# Mutating a minibinder against a bacterial DUF1330 domain-containing protein

Target: MSKGYLIAHLKVHDKEGMEKFKQMSGPTIGEHGGKVLVREPSPDVREGENLGTVILIEFESIDAARKFYESEKYQAAKAVRELAAKAHLVLVEGN

Starting binder: NQEEEELSEEEERKLERFVKTLLSQMEEELDKKEIMFLVRVIMSKFPKVSRERAREVLLKAMAQQ

This is the structural model for those sequences.
């Protein structure tokens, strides 16, 4: 079964809010079997604009990633994040 | 209902559930700044909800923990 991935770029404008979001979302990632492979506030940008912090989370499947994203706990954390950062976030299935 | 604030029964249940979920992910004690921040979070998720109503729902849920 192919893995599922959450890939995000976060432009943070409220560091305290982002810390709160991280505290809220961290346990929920674990509850859904997610593994944070990358959390990089200062990516090595080679082409294009700096889109901020890079997040890569691996799940056992795309369905697991979707269940995480749609969960009540993550959606509550997302409401906090939306006040603290601009986000581009996709869920993708691996090969 | 003439005195309701335009929230349906379903919307009220969603609001209460959201606030409980939000609090379940917070530290035990919240100071005034954190309460004000959470009120903003509630209002952003539920745009029909006034600041006063959001604060009331939050404080009620905090008292029930």
């Amino acid at each position: 079964m192919s893995k599922g991935y959450l890939i995000a770029h976060l432009k943070v404008h409220d560091k305290e809010g982002m810390e709160k979001f991280k505290q809220m979302s961290g346990p929920t990632i674990g509850e859904h079997g997610g593994k944070v492979l990358v959390r990089e506030p200062s990516p090595d940008v080679r082409e294009g604009e700096n889109l901020g912090t890079v997040i890569l989370i691996e799940f056992e499947s795309i369905d697991a990633a979707r269940k995480f994203y749609e969960s009540e706990k993550y959606q509550a954390a997302k409401a906090v994040r939306e006040l603290a950062a601009k986000a581009h976030l996709v869920l993708v299935e691996g090969n | 209902n003439q005195e309701e604030e335009e929230l349906s029964e379903e919307e009220e249940r969603k609001l209460e559930r959201f606030v409980k979920t939000l609090l379940s992910q917070m530290e035990e004690e919240l100071d005034k700044k954190e309460i004000m921040f959470l009120v903003r979070v509630i209002m952003s998720k539920f745009p029909k909800v006034s600041r006063e109503r959001a604060r009331e729902v939050l404080l009620k849920a905090m008292a029930q923990q």

Every structure and binding outcome here is a computed prediction, not a measurement.

## T21Y, L22F, V41Y, K45Y

Q: True or false: this mutant is predicted to bind less well than its parent, the starting binder.

A: True, far less well. Binder T21 originally rests against target E72 and K73, and binder V41 against target A79, V80 and L83. Four new aromatic rings may crowd the interface, but the mutant cannot be placed reliably enough to tell. The parent stays.

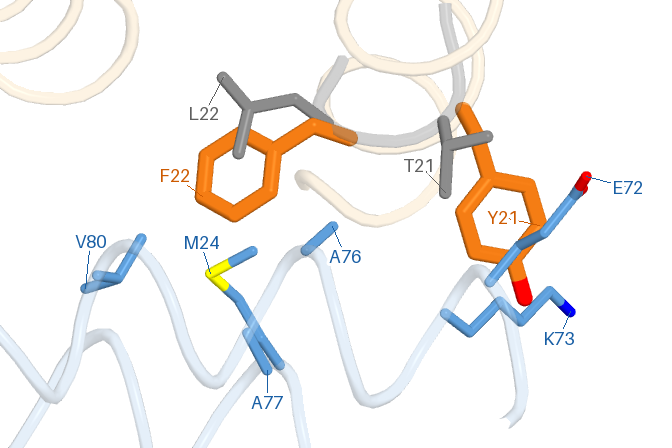
T21Y and L22F laid onto the parent's pose near target M24, K73 and A76, with old side chains gray, new ones orange and target residues blue. Throughout, dashed lines are the polar contacts of just the one model drawn; the text goes by what most predictions agree on, which may be fewer bonds.

## L22W, M26Q, E27T, V41I

Q: Relative to the parent, is this mutant modelled as a tighter or a looser binder?

A: Much looser, with no dependable pose. M26Q makes a loop residue more polar where it lay against target K20 and M24, while L22W and V41I add bulk to helices 1 and 2. Either kind of change could spoil the fit.

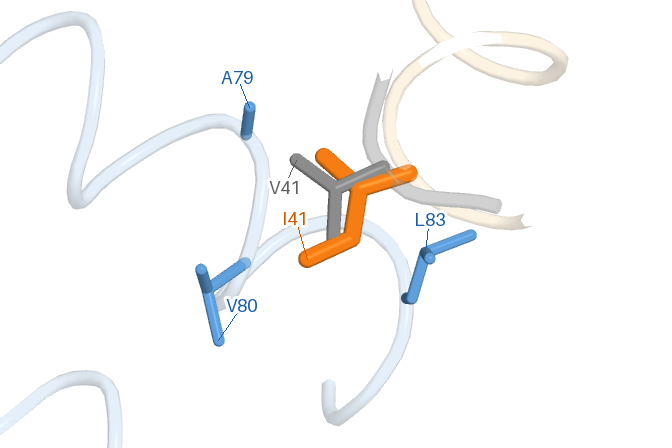
V41I beside target A79, V80 and L83.

## F18M, T21K, S44L

Q: Are these mutations likely to strengthen binding?

A: No, predicted binding is far weaker, and the new contacts are uncertain. F18M removes the ring covering target A76 and A79, whose small side chains leave room for a broad partner. T21K puts a positive charge near target E72, but also near target K73, which may repel it.

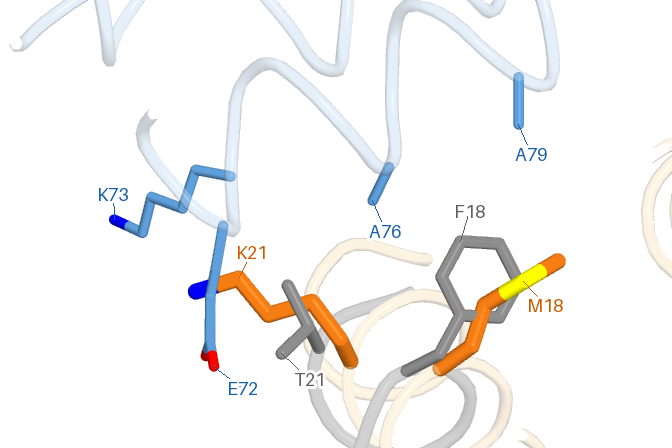
T21K and F18M beside target E72, K73, A76 and A79.

## F18R, E34L, V41L, S44D

Q: Would these mutations strengthen the binder's grip?

A: No, the computed grip weakens sharply, and no clear pose emerges. E34L removes the acid that paired with target K20. F18R and S44D bring charges toward the nonpolar surface around target A79, where shedding their water would probably be costly.

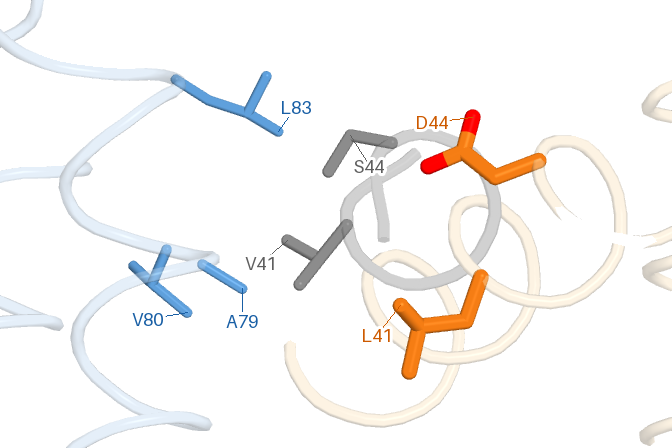
V41L and S44D laid onto the parent's pose near target A79, V80 and L83.

## F18V, Q25S, S44A, K45I

Q: Would you expect these mutations to destabilise the complex?

A: Yes, the prediction is a far less stable complex of uncertain geometry. Binder Q25, on helix 1, lies against target M24 and K73 and hydrogen-bonds to their backbones. Serine is probably too short to do the same, and F18V shrinks a second contact residue.

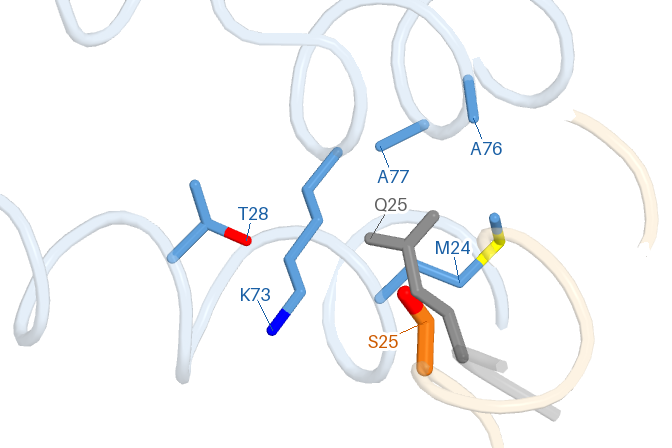
Q25S beside target M24, T28 and K73.

## L22I, E34R, R40P

Q: True or false: this mutant is predicted to bind less well than the parent.

A: True, by a wide margin. Binder I22 settles against target M24 and A76, and binder F37 gains contact with target K20, but E34R loses the salt bridge to that lysine. R40P still only grazes target L83, and its proline may distort helix 2. These costs seem to outweigh the added packing.

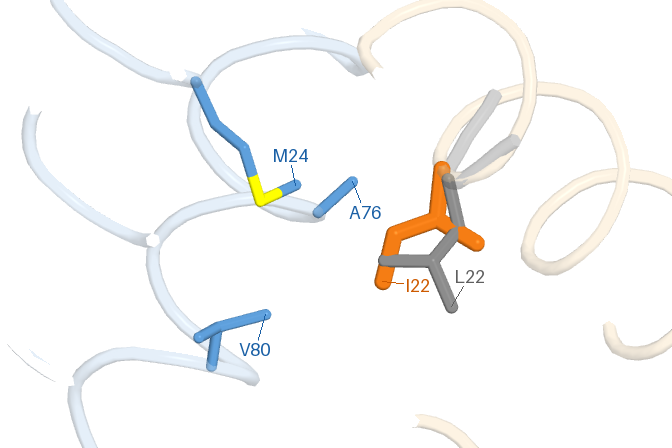
L22I beside target M24, A76 and V80.

## F18M, F37L, V41F

Q: Is this mutant expected to bind more tightly or more loosely than the parent?

A: Far more loosely, with its placement unresolved. In the parent, these three residues together cover target A76, A79, V80 and L83. All stay hydrophobic, but two rings disappear and another replaces a compact valine, suggesting that shape matters on this patch.

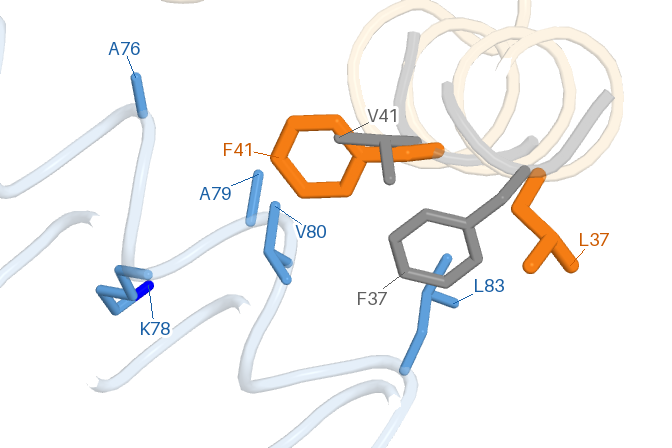
V41F and F37L laid onto the parent's pose near target A79, V80 and L83.

## Q25W, E27L, F37V, S44V

Q: Is this combination likely to improve binding?

A: No, modelled binding falls steeply, leaving no trustworthy contacts. Q25W puts a bulky ring where glutamine fitted against target M24 and K73. F37V shortens the side chain that reached target V80 and L83. Crowding at one site and a gap at the other are both plausible.

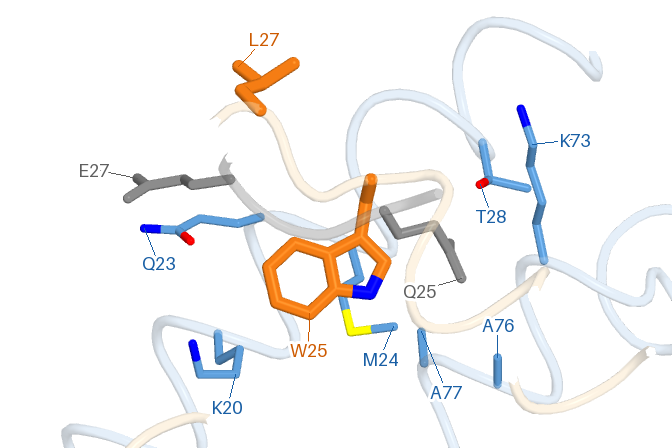
Q25W and E27L beside target Q23, M24 and K73.

## R17A, M26I, F37H, R40P

Q: Would these mutations give the binder a firmer hold?

A: No, the predicted hold is much weaker. R17A removes a salt bridge to target E72, F37H offers target V80 and L83 a more polar ring, and R40P risks kinking helix 2. Without a reliable pose, the cause remains open.

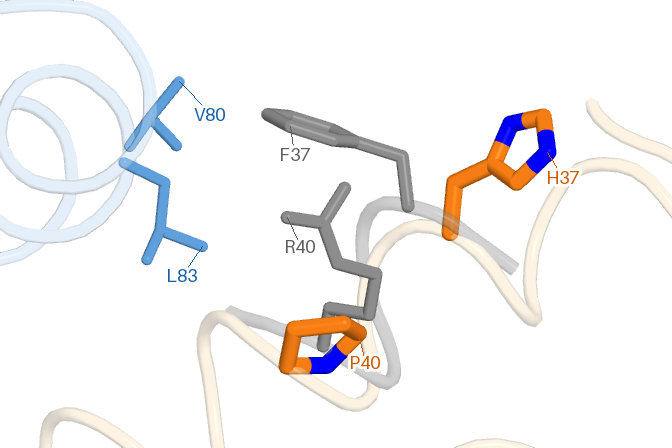
F37H and R40P beside target V80 and L83.

## E4V, Q25L, K48N

Q: Would you expect this set to destabilise the complex?

A: No, the complex is predicted to be more stable. Binder L25 gives up glutamine's hydrogen bonds but still lies against target M24 and K73. Leucine plausibly suits the methionine and the lysine's hydrocarbon stem. Elsewhere, binder K33 gains a salt bridge to target E16.

The loop mutations E4V and K48N make no lasting target contact, so Q25L is the likeliest contributor, though it is not tested alone. All three carry forward in the new parent.

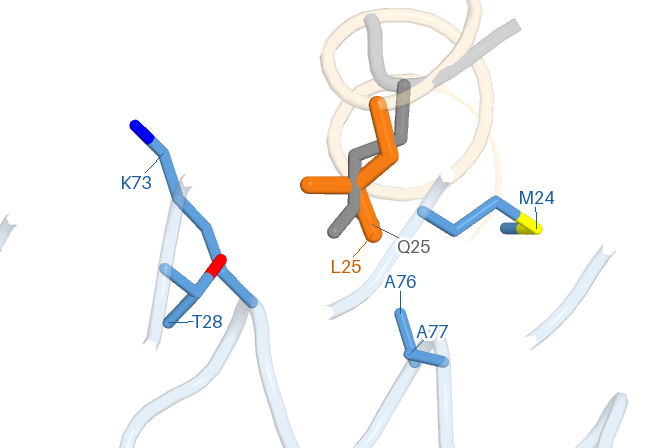
Q25L beside target M24, K73 and A77.

## L25W, F37E, V41L

Q: True or false: this mutant's predicted binding falls short of the new parent's.

A: True, far short, and its pose is uncertain. F37E swaps the ring touching target V80 for an acid, probably a poor partner for valine. L25W and V41L enlarge side chains already in contact with the target and may overfill their sites.

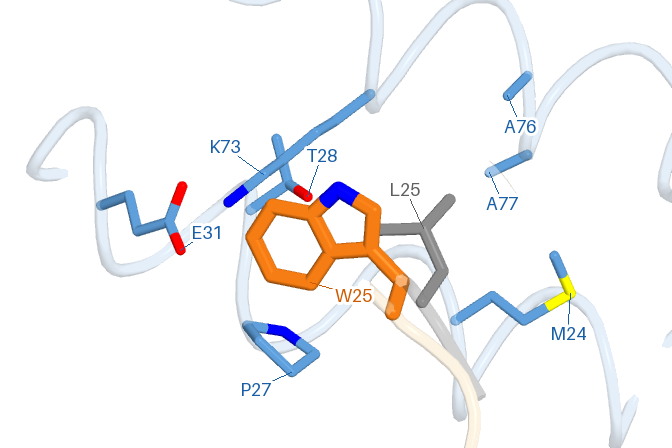
L25W laid onto the parent's pose near target M24, T28 and K73.

## L22W, L25V, F37M

Q: Compared with the parent, is this a tighter or a looser binder?

A: Much looser in the prediction, with no settled placement. L22W adds considerable bulk against target A76, while L25V may fall short of target M24 and K73. F37M also takes away the ring beside target V80.

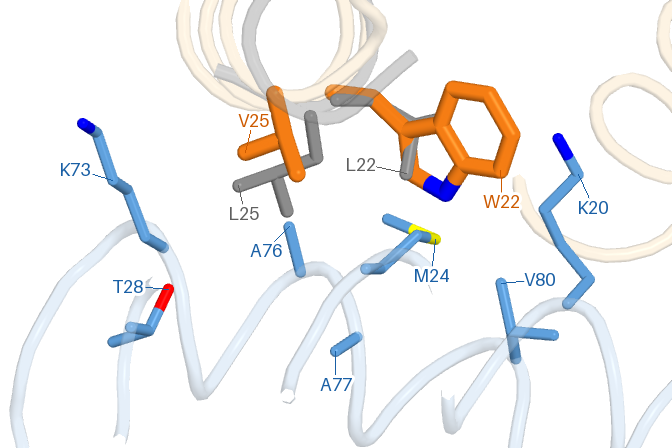
L22W and L25V beside target M24, K73, A76 and V80.

## R17Y, L22R, V41F

Q: Are these mutations likely to tighten binding?

A: No, computed binding is far weaker, and the new contacts cannot be trusted. R17Y removes the charge that paired with target E72, and L22R introduces one beside nonpolar target A76. V41F may be too large for the space against target A79, V80 and L83.

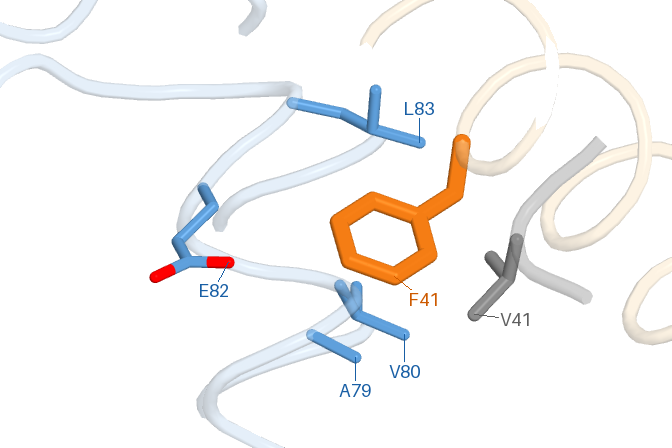
V41F beside target A79, V80, E82 and L83.

## F18W, T21W, S24N, F37M

Q: Would these mutations strengthen the grip on the target?

A: No, the modelled grip weakens greatly, without a convincing pose. Binder F18 and T21 sit one helical turn apart and both touch target A76, so two tryptophans may compete for room. F37M also alters the contact with target V80, whereas binder S24 has no steady contact to lose.

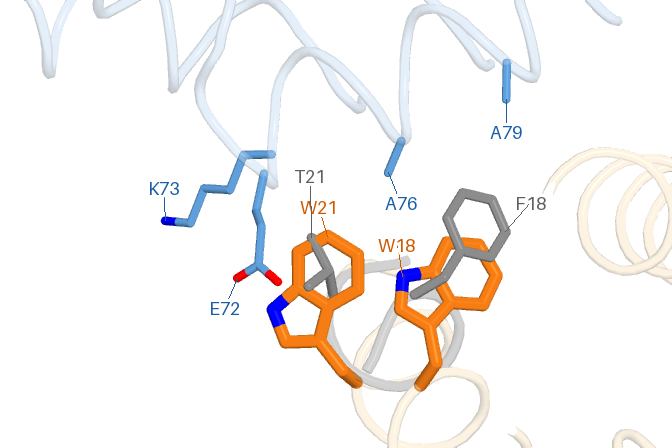
T21W and F18W beside target E72, K73, A76 and A79.

## K20R, L22M, Q64E

Q: Would you expect these binder mutations to make the complex less stable?

A: No, predicted stability stays about the same. Binder L22 rests on target A76, while methionine there only brushes target M24 and A76, so the position seems to tolerate a flexible side chain of similar size. Binder positions 20 and 64 make no steady contact before or after. The parent is kept.

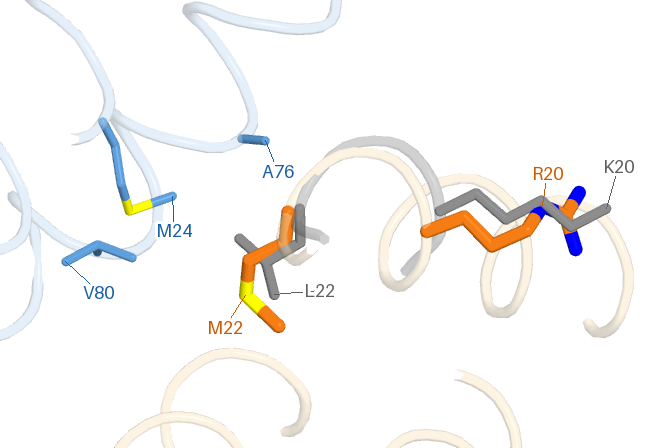
Binder mutations L22M and K20R, with target M24, A76 and V80.

## T21V, E27P, L38F, E56S

Q: True or false: this mutant is predicted to bind less well than the parent.

A: False; it is predicted to bind better. On helix 2, binder L38 has no lasting target contact, but F38 reaches target K20, M24 and V80, plausibly filling unused space. T21V keeps its contacts with target E72, K73 and A76 while trading a hydroxyl for a methyl.

E27P in the loop and E56S on helix 3 stay off the interface. No mutation can be credited alone, and all four are kept.

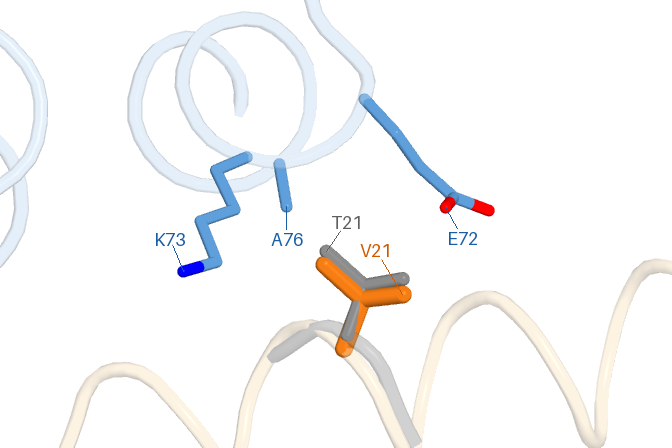
T21V beside target E72, K73 and A76.

## What this target wants from a binder

The best design carries E4V, T21V, Q25L, E27P, L38F, K48N and E56S. It is predicted to bind better than the start, with a confidently modelled interface.

Final binder: NQEVEELSEEEERKLERFVKVLLSLMPEELDKKEIMFFVRVIMSKFPNVSRERARSVLLKAMAQQ

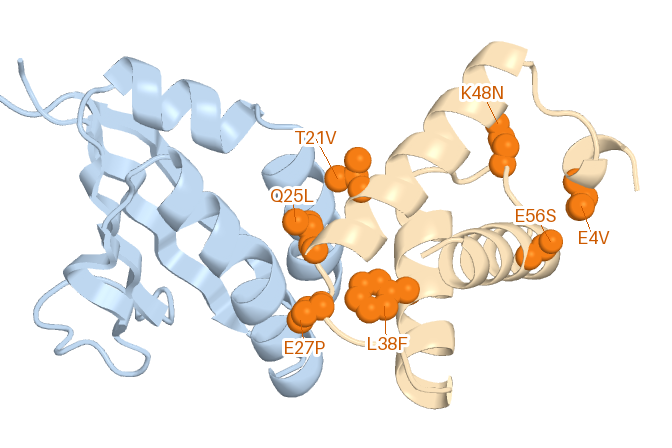
The final complex, with the target pale blue, the binder pale orange and side chains that differ from the start as orange spheres.

The predictions favor a closely fitted hydrophobic face built from two binder helices. On helix 1, they favor aromatic F18 over target A76 and A79, compact V21 against target E72, K73 and A76, and medium-sized L22 and L25 beside target M24, which the binder's loop residue M26 also touches. On helix 2, they favor aromatic F37 against target G17 and V80, aromatic F38 across target K20, M24 and V80, and small V41 against target A79, V80 and L83. Around this core, binder R17, K33 and E34 supply opposite charges to target E72, E16 and K20, respectively.

The predictions disfavor mutants with large rings at binder positions 21, 22, 25 or 41, charges in the core, missing rings at 18 or 37, broken salt bridges, or proline within helix 2. Because every mutant combines several mutations, each of these preferences remains an inference.